Designing a minibinder around a phenylalanine flanked by arginines

At the heart of this site is a phenylalanine on a target helix that also carries several arginines. A binder here has to satisfy two appetites at once: greasy contact for the phenylalanine and its neighbours, and negative charge for the arginines. The target is protoporphyrinogen IX dehydrogenase [menaquinone] from Actinomycetes, an enzyme of heme biosynthesis. All of this is computed: the structures are predicted, and a model's interface score, not a laboratory assay, decides how each edit fares.

Target sequence: MRVLIAYSSWNGSTAEIARRIGAVLTRDGITVDVTPVREARDPAHYDAVVMGSAVHNQAWSPEAAEFVHRHATALSQHPVWLFSVGMTGGLPRFLRRAARSAQGRRIVDALSSDITPREHRVFSGVCRPEHLPRMSRVFLRLVGGHFGDYRDWSAIEDWARHIALELGSPRGNQAP

Starting binder, 75 residues: DDEEEEEIFRRFKRIFRSLFRAFQRYLRRQGRDGNDEDYVRMFIRFVLNRFQDGDDPDARLFRRGFRAFVDVFLN

In silico complex, binder last:
Amino acid sequence: MRVLIAYSSWNGSTAEIARRIGAVLTRDGITVDVTPVREARDPAHYDAVVMGSAVHNQAWSPEAAEFVHRHATALSQHPVWLFSVGMTGGLPRFLRRAARSAQGRRIVDALSSDITPREHRVFSGVCRPEHLPRMSRVFLRLVGGHFGDYRDWSAIEDWARHIALELGSPRGNQAP
Amino acid sequence: DDEEEEEIFRRFKRIFRSLFRAFQRYLRRQGRDGNDEDYVRMFIRFVLNRFQDGDDPDARLFRRGFRAFVDVFLN
């Protein structure tokens, strides 16, 4: 069993999430390549794919979206899991619910013409000032938001264990 | 520049506080029958409709900045 974990990361937080998912799968005896999407090999060389991207303006990075489009045929022939890493964790609690309700739907809708993932998860990442326009930084402060590391590592690892179980499932015994 | 950003924050804080007070008055006149999530969307619309052409430069900048923030985090 060989799995590609391809990611697009601007501030490193998505890369660290991808590496943690890879570490969990490796503990279950799965051979894993964890790589930036721009350096990723053709998905056809793998049995399964996990893909993730930082989210800006309610979308995956252009390079991650283009990778999905470019390899849509190969990705459609393999089990695929998607994760998105957003900055909504930096919002105060009363705004987070409003922010998350649409984000997951928009991302999946934008990609669904190219692939149908087994699952898409939205994780909170690291909210850092250097990755926001000045006005967005100002308004985050005005509404009572905070910069910080909002990653929920137990949720990330639980999801990775769920993927590992799915990869070992008899349901996935279709011919290559 | 951190100094420039801090000056913008102080100016916008005054505008934001004034807008919030105006929104509270607006809600009282409307007889608030919606849920809490609706209030976030109502506030967004209230702020974006409050400023028009002809407002001072700070108000126009505030409106543009608020729209950008909404697009990044809330849309």
């Amino acid at each position: 069993m060989r799995v590609l974990i391809a990611y697009s990361s601007w501030n490193g937080s998505t890369a660290e999430i991808a590496r943690r998912i890879g570490a969990v799968l490796t503990r279950d005896g799965i051979t894993v390549d964890v790589t930036p999407v721009r350096e990723a090999r053709d998905p056809a060389h793998y049995d399964a794919v996990v893909m993730g991207s930082a989210v800006h303006n309610q979308a995956w990075s252009p390079e991650a979206a283009e990778f999905v489009h470019r390899h849509a045929t190969a990705l459609s022939q393999h089990p695929v899991w998607l994760f998105s890493v957003g900055m909504t964790g930096g919002l105060p609690r009363f705004l987070r619910r409003a922010a998350r309700s649409a984000q997951g739907r928009r991302i999946v809708d934008a990609l669904s013409s190219d692939i149908t993932p087994r699952e898409h998860r939205v994780f909170s990442g690291v909210c850092r000032p250097e990755h926001l326009p000045r006005m967005s930084r100002v308004f985050l402060r005005l509404v009572g938001g905070h910069f910080g590391d909002y990653r929920d590592w137990s949720a990330i690892e639980d999801w990775a264990r769920h993927i590992a179980l799915e990869l070992g499932s008899p349901r996935g015994n279709q011919a290559p | 520049d951190d100094e420039e950003e801090e000056e913008i924050f102080r100016r916008f804080k005054r505008i934001f506080r004034s807008l919030f007070r105006a929104f509270q008055r607006y809600l009282r006149r409307q007889g608030r029958d919606g849920n809490d999530e609706d209030y976030v969307r109502m506030f967004i619309r209230f702020v974006l409709n409050r400023f028009q052409d002809g407002d001072d430069p700070d108000a126009r900048l505030f409106r543009r900045g608020f729209r950008a923030f909404v697009d990044v985090f809330l849309n």

The phenylalanine is F139, on the target helix that runs from R134 to V143. A second target helix offers L95, A98 and A99, and loops supply N57, Q58, M87, L91, L132 and P133. The binder answers with three helices. In the first, E4, E5 and E6 face the arginines R134, R137 and R141, while I8, F9, F12 and F16 lie along the greasy side of the same target helix. In the second, V40 meets L95. In the third, F62, F66 and F69 gather around F139, and F73 and L74 reach towards the loops and the second target helix. Each step below is tried on the best design so far, called the baseline.

The first step pairs F9Y, in the binder's first helix, with F73M, near the end of the third. F9 touches V138, R141 and L142; F73 touches M87, L91, L132 and L140. The pair scores level with the baseline, which stays. Y9 keeps all of F9's contacts, while M73 keeps only M87 and L91. Methionine is still greasy, which may be why the smaller footprint costs so little.

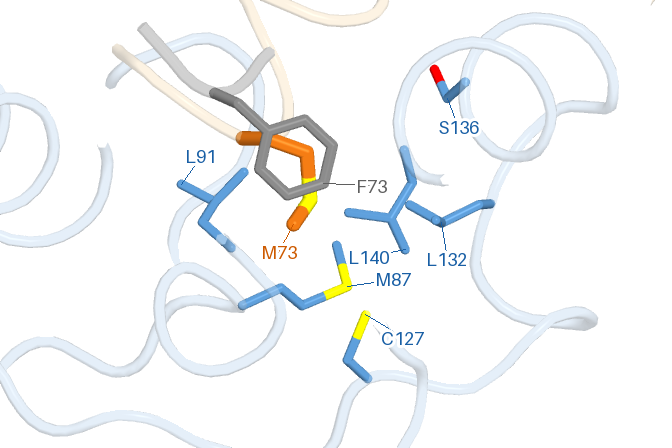
Close-up of F73M, with the old side chain in gray, the new one in orange and target residues M87, L91, C127, L132, S136 and L140 in blue. Only one of the repeated predictions is pictured each time, with dashes for its possible hydrogen bonds; the text goes by what most predictions agree on, which may be fewer bonds.

Next come E4R and E6Q, both in the first helix. E4 forms a salt bridge with the target's R134, and E6 forms one with R141. The calculation sees no real difference, and the baseline is kept. Q6 still hydrogen-bonds to R141, but R4 now places positive charge near positive R134. That should be unfavorable, so the contacts don't explain the tie.

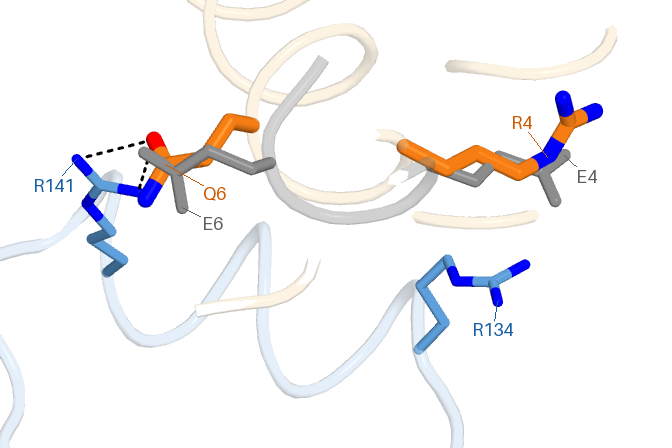
Close-up of E4R and E6Q beside target residues R134 and R141.

The third step works on the third helix with G65L and L74F. G65 only grazes M135 and F139, and L74 rests on A99. The double edit ranks lower than the baseline and is dropped. Both new side chains actually gain contact, L65 with M135 and F139, F74 with L95 and A99. Elsewhere, E5 loses R137 and F12 loses M135, so the added bulk may disturb the first helix, though the two edits can't be separated.

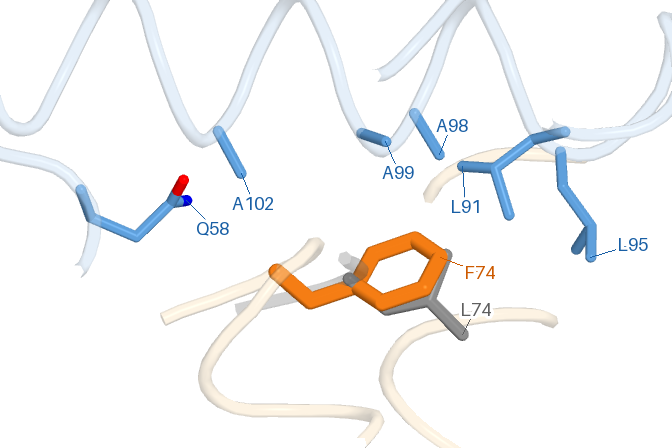
Close-up of L74F near target residues Q58, L91, L95, A98, A99 and A102.

F73V and L74G then trim the same end of the third helix. F73 spans M87, L91, L132 and L140, and L74 covers A99. This version is inferior by the score, so the baseline stands. V73 holds on to L91 alone, and G74 merely brushes Q58, A99 and Q103. The likely reason is lost greasy surface, with the blame shared between the two.

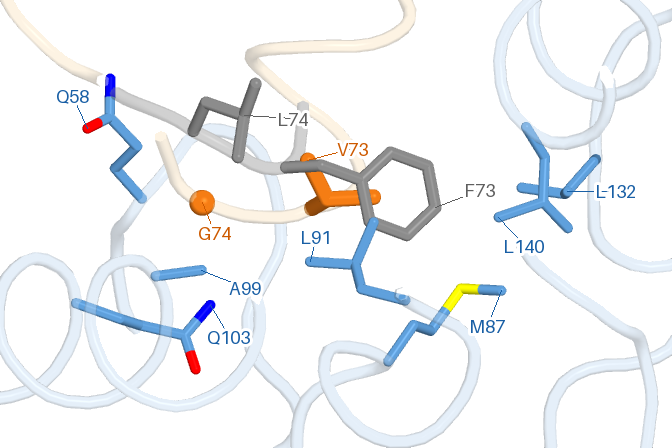
Close-up of F73V and L74G with target residues Q58, M87, L91, A99, Q103, L132 and L140.

The next step combines F9Y and K13R in the first helix with N75L at the binder's last residue. F9 touches V138, R141 and L142, K13 touches L142, and N75 uses its backbone to hydrogen-bond to Q58. The trio comes out even with the baseline, which is unchanged. Y9 keeps R141 and L142, R13 only skims L142, and L75 lies against Q58 without the hydrogen bond. The first two swaps are mild, tyrosine still being aromatic and arginine still positive, which fits a tie.

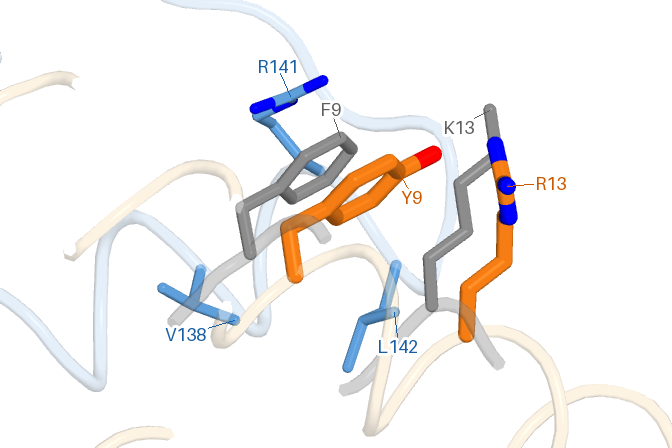
Close-up of F9Y and K13R with target residues V138, R141 and L142.

Now the third helix takes A68E and L74M. A68 is small and hardly reaches S136, while L74 sits on A99. The calculation favors this pair, and it becomes the new baseline. E68 hydrogen-bonds to S136, both side chain and backbone, and touches P133. M74 spreads over L91, L95, A98 and A99. A longer polar side chain at 68 and a longer greasy one at 74 both plausibly help, but their shares are unknown.

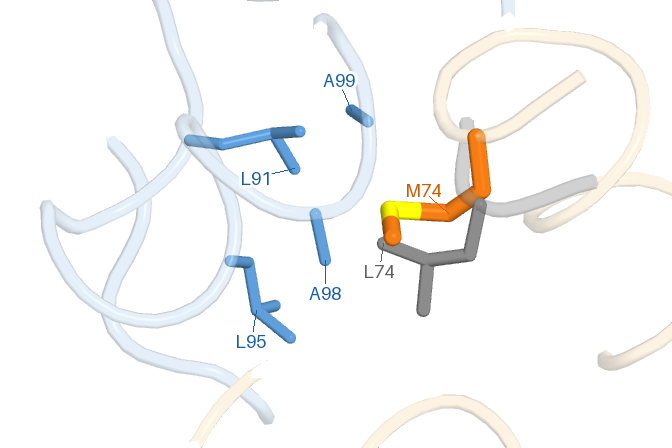
Close-up of L74M over target residues L91, L95, A98 and A99.

D36T, at the start of the second helix, is tried with F69R in the third. D36 has only a faint contact with F94, whereas F69 sits against L91, S136, F139 and L140. The result scores far below the baseline and is discarded. Neither new residue gets a placement the prediction can be trusted on. A positive charge replacing an aromatic ring in a mostly greasy pocket is the likelier culprit, though D36T came along with it.

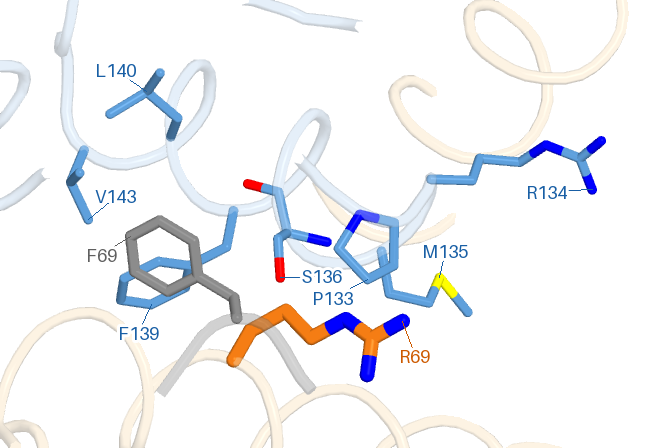
Close-up of F69R among target residues P133, R134, M135, S136, F139, L140 and V143.

Position 69 comes up again as F69I, alongside E37D in the second helix. E37 touches A98, and F69 has the same neighbours as before. The pair is predicted to destabilize the complex strongly, and the baseline remains. Again the model offers no reliable position for either new side chain. Isoleucine is greasy but smaller and not aromatic, so it may not fill the space F69 occupies; E37D could also contribute.

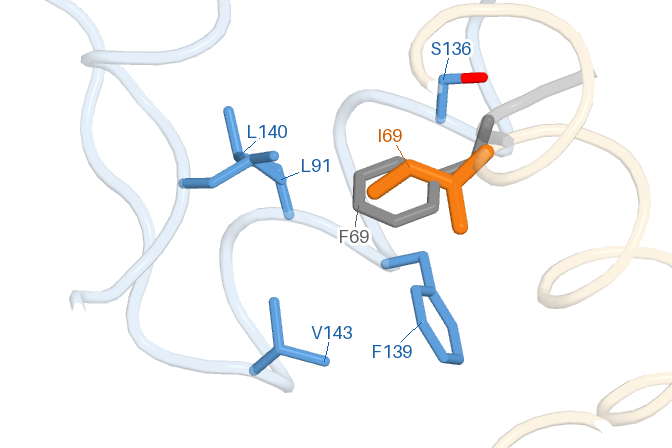
Close-up of F69I near target residues L91, S136, F139, L140 and V143.

Three neighbours change next: V72I, M74F and N75L. V72 skims N57, M87, L132 and S136; M74 covers L91, L95, A98 and A99; N75 touches Q58 and bonds to it backbone to backbone. This trio ranks higher than the baseline and replaces it. I72 now rests on L132 and P133, F74 keeps L91, L95 and A99, and L75 only skims Q58 and R106. The extra greasy bulk at 72 is a reasonable explanation, but no edit is isolated. L74F did appear earlier in a losing pair, so its partners and background matter.

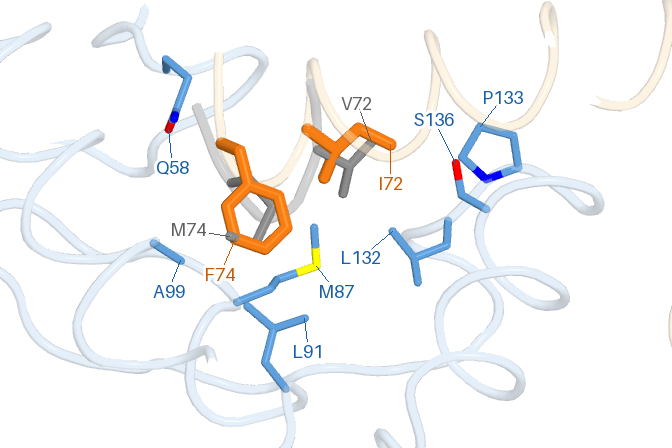
Close-up of V72I and M74F with target residues Q58, M87, L91, A99, L132, P133 and S136.

E5Q in the first helix joins F69L in the third. E5 forms a salt bridge with R137 and touches R134 and V138; F69 meets S136, F139, L140 and V143. The pair is heavily disfavored by the calculation, so the baseline holds. Q5 keeps V138 but loses its charge pairing, and L69 keeps F139, L140 and V143 but not S136. Lost charge and a lost aromatic ring could each matter here.

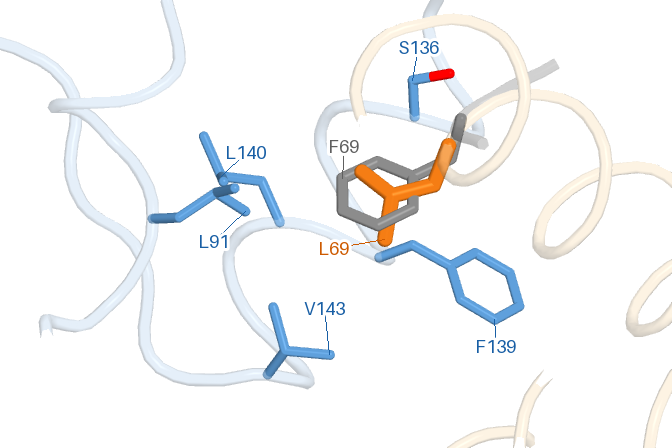
Close-up of F69L with target residues L91, S136, F139, L140 and V143.

The next step makes E37W in the second helix and L61F and F62V in the third. E37 touches A98 and hydrogen-bonds to S101, L61 touches M135, and F62 touches F139. Together they score far below the baseline and go no further. W37 still meets A98 but loses the S101 bond, F61 keeps M135, and V62 has no steady partner. Swapping a large ring for small valine beside F139 probably hurts, though it isn't tested alone.

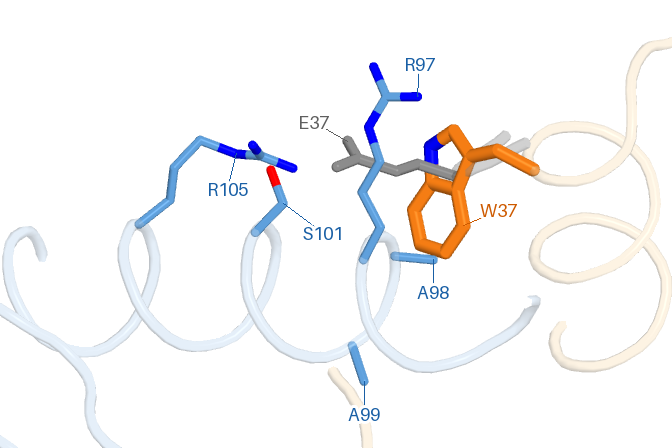
Close-up of E37W near target residues R97, A98, A99, S101 and R105.

R41Q, in the second helix, is paired with D71G in the third. R41 sits close to R105, positive near positive, and D71 only grazes N57 and Q58. The edited design is superior by the score and becomes the baseline. Q41 makes no steady contact, and G71 just brushes Q58. Relief of the repulsion at R105 is a likely reason, but D71G may share the credit.

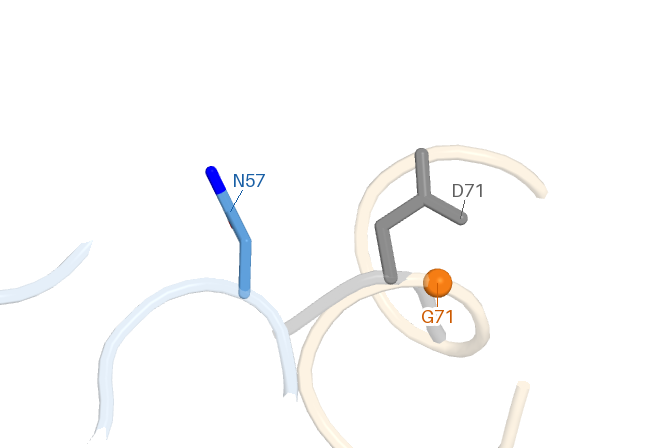
Close-up of D71G beside target residue N57.

Back in the first helix, D2S, F9Y and K13R go in together. D2 has no steady partner, F9 touches V138, R141 and L142, and K13 touches L142. The score barely notices, and the baseline stays. S2 is equally idle, while Y9 and R13 keep every contact of the residues they replace. Mild changes with the same footprint would be expected to behave this way.

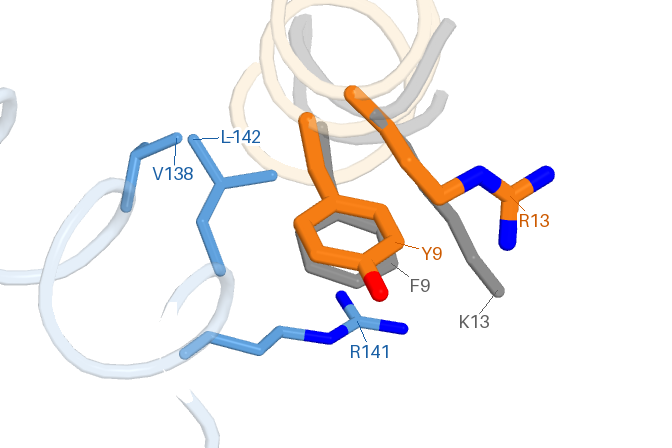
Close-up of F9Y and K13R with target residues V138, R141 and L142.

E6G and F12W, both in the first helix, are then tried with I72Y in the third. E6 is salt-bridged to R141, F12 touches M135, F139 and L142, and I72 touches L132 and P133. The set ranks below the baseline and is rejected. W12 keeps its partners and adds V138, and Y72 gains N57, M87 and hydrogen bonds to H56 and the backbone of H131. G6, however, reaches nothing. Losing the negative charge opposite R141 may outweigh those gains.

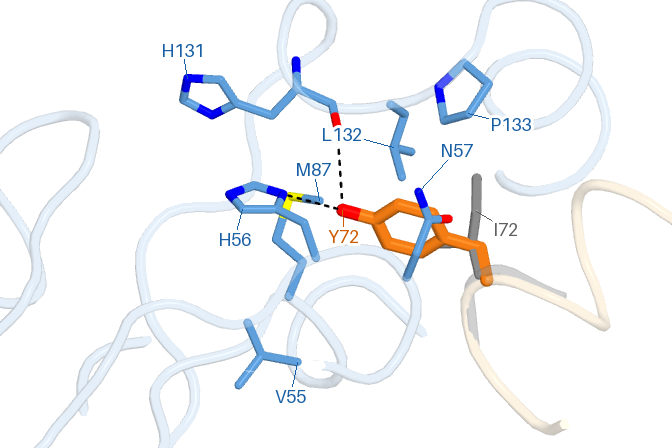
Close-up of I72Y with target residues V55, H56, N57, M87, H131, L132 and P133.

The third helix is next, with F66T and E68D. F66 rests on F139; E68 touches P133 and hydrogen-bonds to S136 through both its side chain and backbone. The calculation places this pair lower, so the baseline survives. T66 still touches F139, but D68 only grazes H56 and S136. Aspartate carries the same charge on a shorter side chain, which may leave it short of S136, and small, polar threonine is a poorer match for F139.

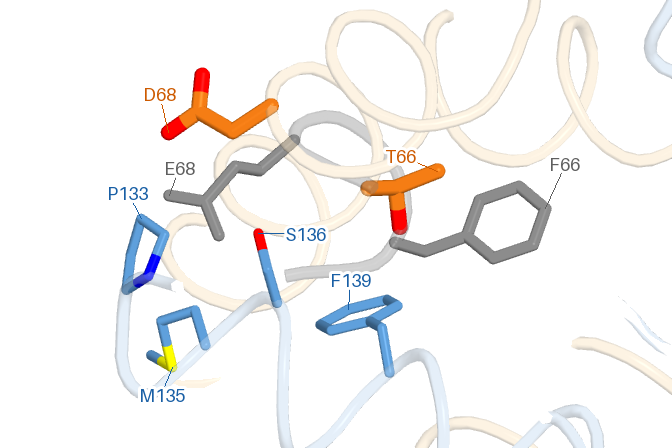
Close-up of F66T and E68D near target residues P133, M135, S136 and F139.

F9W and F12Y change two aromatics of the first helix. F9 touches V138, R141 and L142, while F12 touches M135, F139 and L142. The pair is predicted to destabilize the complex, and the baseline is retained. W9 keeps all its partners, but Y12 keeps only M135. Tyrosine's polar hydroxyl may suit this greasy patch poorly, although F9W can't be cleared.

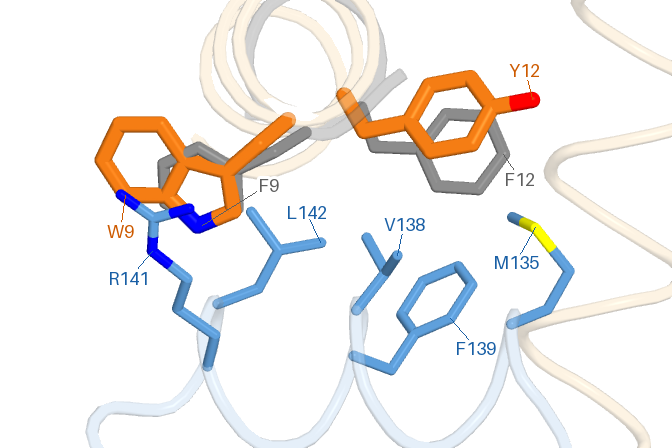
Close-up of F9W and F12Y with target residues M135, V138, F139, R141 and L142.

D1S and E6D, at the start of the binder, come with F66M in the third helix. D1 is salt-bridged to R134, E6 to R141, and F66 rests on F139. The trio scores below the baseline, which is kept. S1 has no steady contact, while D6 keeps its salt bridge and M66 still meets F139. Losing the charge at position 1 is the visible change, but the contacts don't settle which edit costs most.

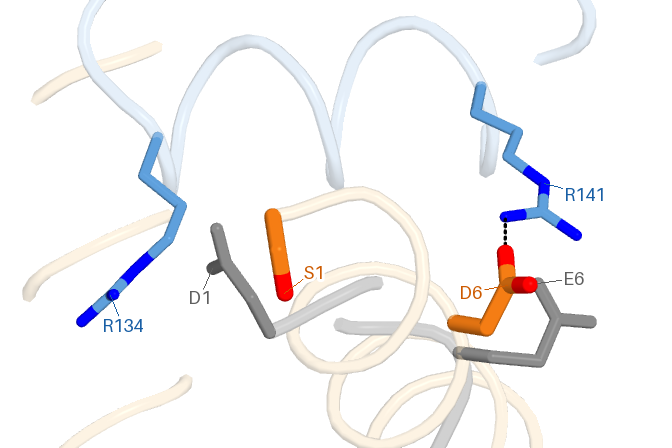
Close-up of D1S and E6D beside target residues R134 and R141.

F9Y returns, this time with F20L, also in the first helix. F9 has its usual partners V138, R141 and L142, and F20 has no steady one. The design ranks about equal to the baseline, which stays in place. Y9 keeps every contact and L20 remains idle. D1 loses its salt bridge with R134 here, which hints that this bridge is not decisive by itself.

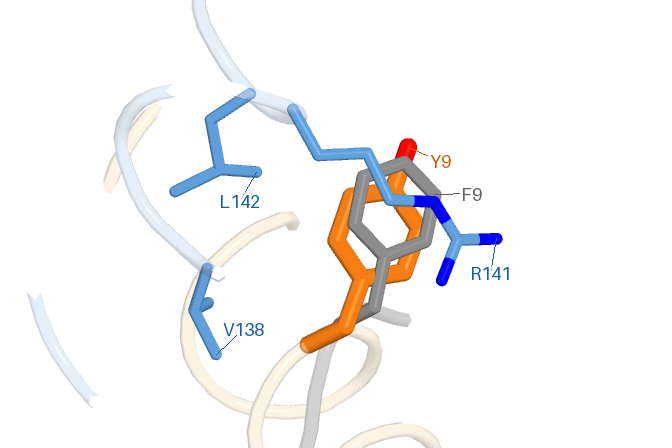
Close-up of F9Y with target residues V138, R141 and L142.

The overall best is therefore the design that took in R41Q and D71G. Relative to the start it carries R41Q, A68E, D71G, V72I, L74F and N75L, and it is predicted to be far superior.

Final binder: DDEEEEEIFRRFKRIFRSLFRAFQRYLRRQGRDGNDEDYVQMFIRFVLNRFQDGDDPDARLFRRGFREFVGIFFL

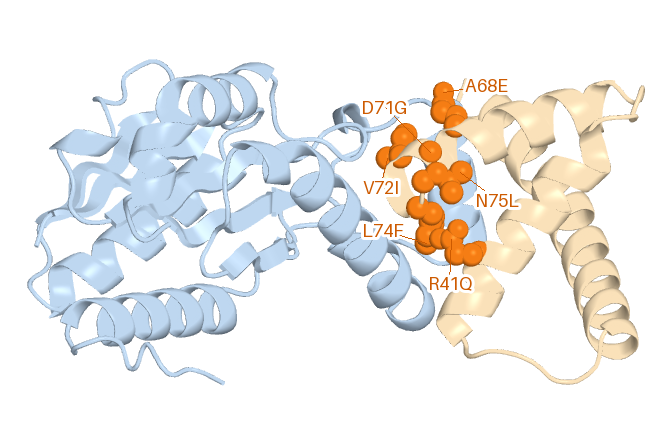
The whole final complex, with the target in pale blue, the binder in pale orange and the side chains that differ from the start as orange spheres.

What does this target want from a binder? The predictions favor a large aromatic at position 69, against S136, F139, L140 and V143: arginine, isoleucine and leucine all came with large losses, though always beside another edit. Phenylalanine also looks best kept at 62 and 66, around F139, and at 12, which adds M135 and L142; changes there lost only in combinations. Position 9 is more forgiving, since tyrosine repeatedly matches phenylalanine against V138, R141 and L142, and arginine can stand in for lysine at 13.

At the far end of the third helix, greasy bulk at 72, 73 and 74 suits L132, P133, M87, L91, L95 and A99, while trimming 73 and 74 together costs. Glutamate at 68 appears well matched to S136, and shortening it is risky. At position 6, a side chain that can pair with R141 seems worth having, whether by charge or hydrogen bond. Avoid positive charge near R105, and avoid putting charge or small side chains where the aromatics meet F139. These are leanings from a model, and whether any of these designs truly binds is still unknown.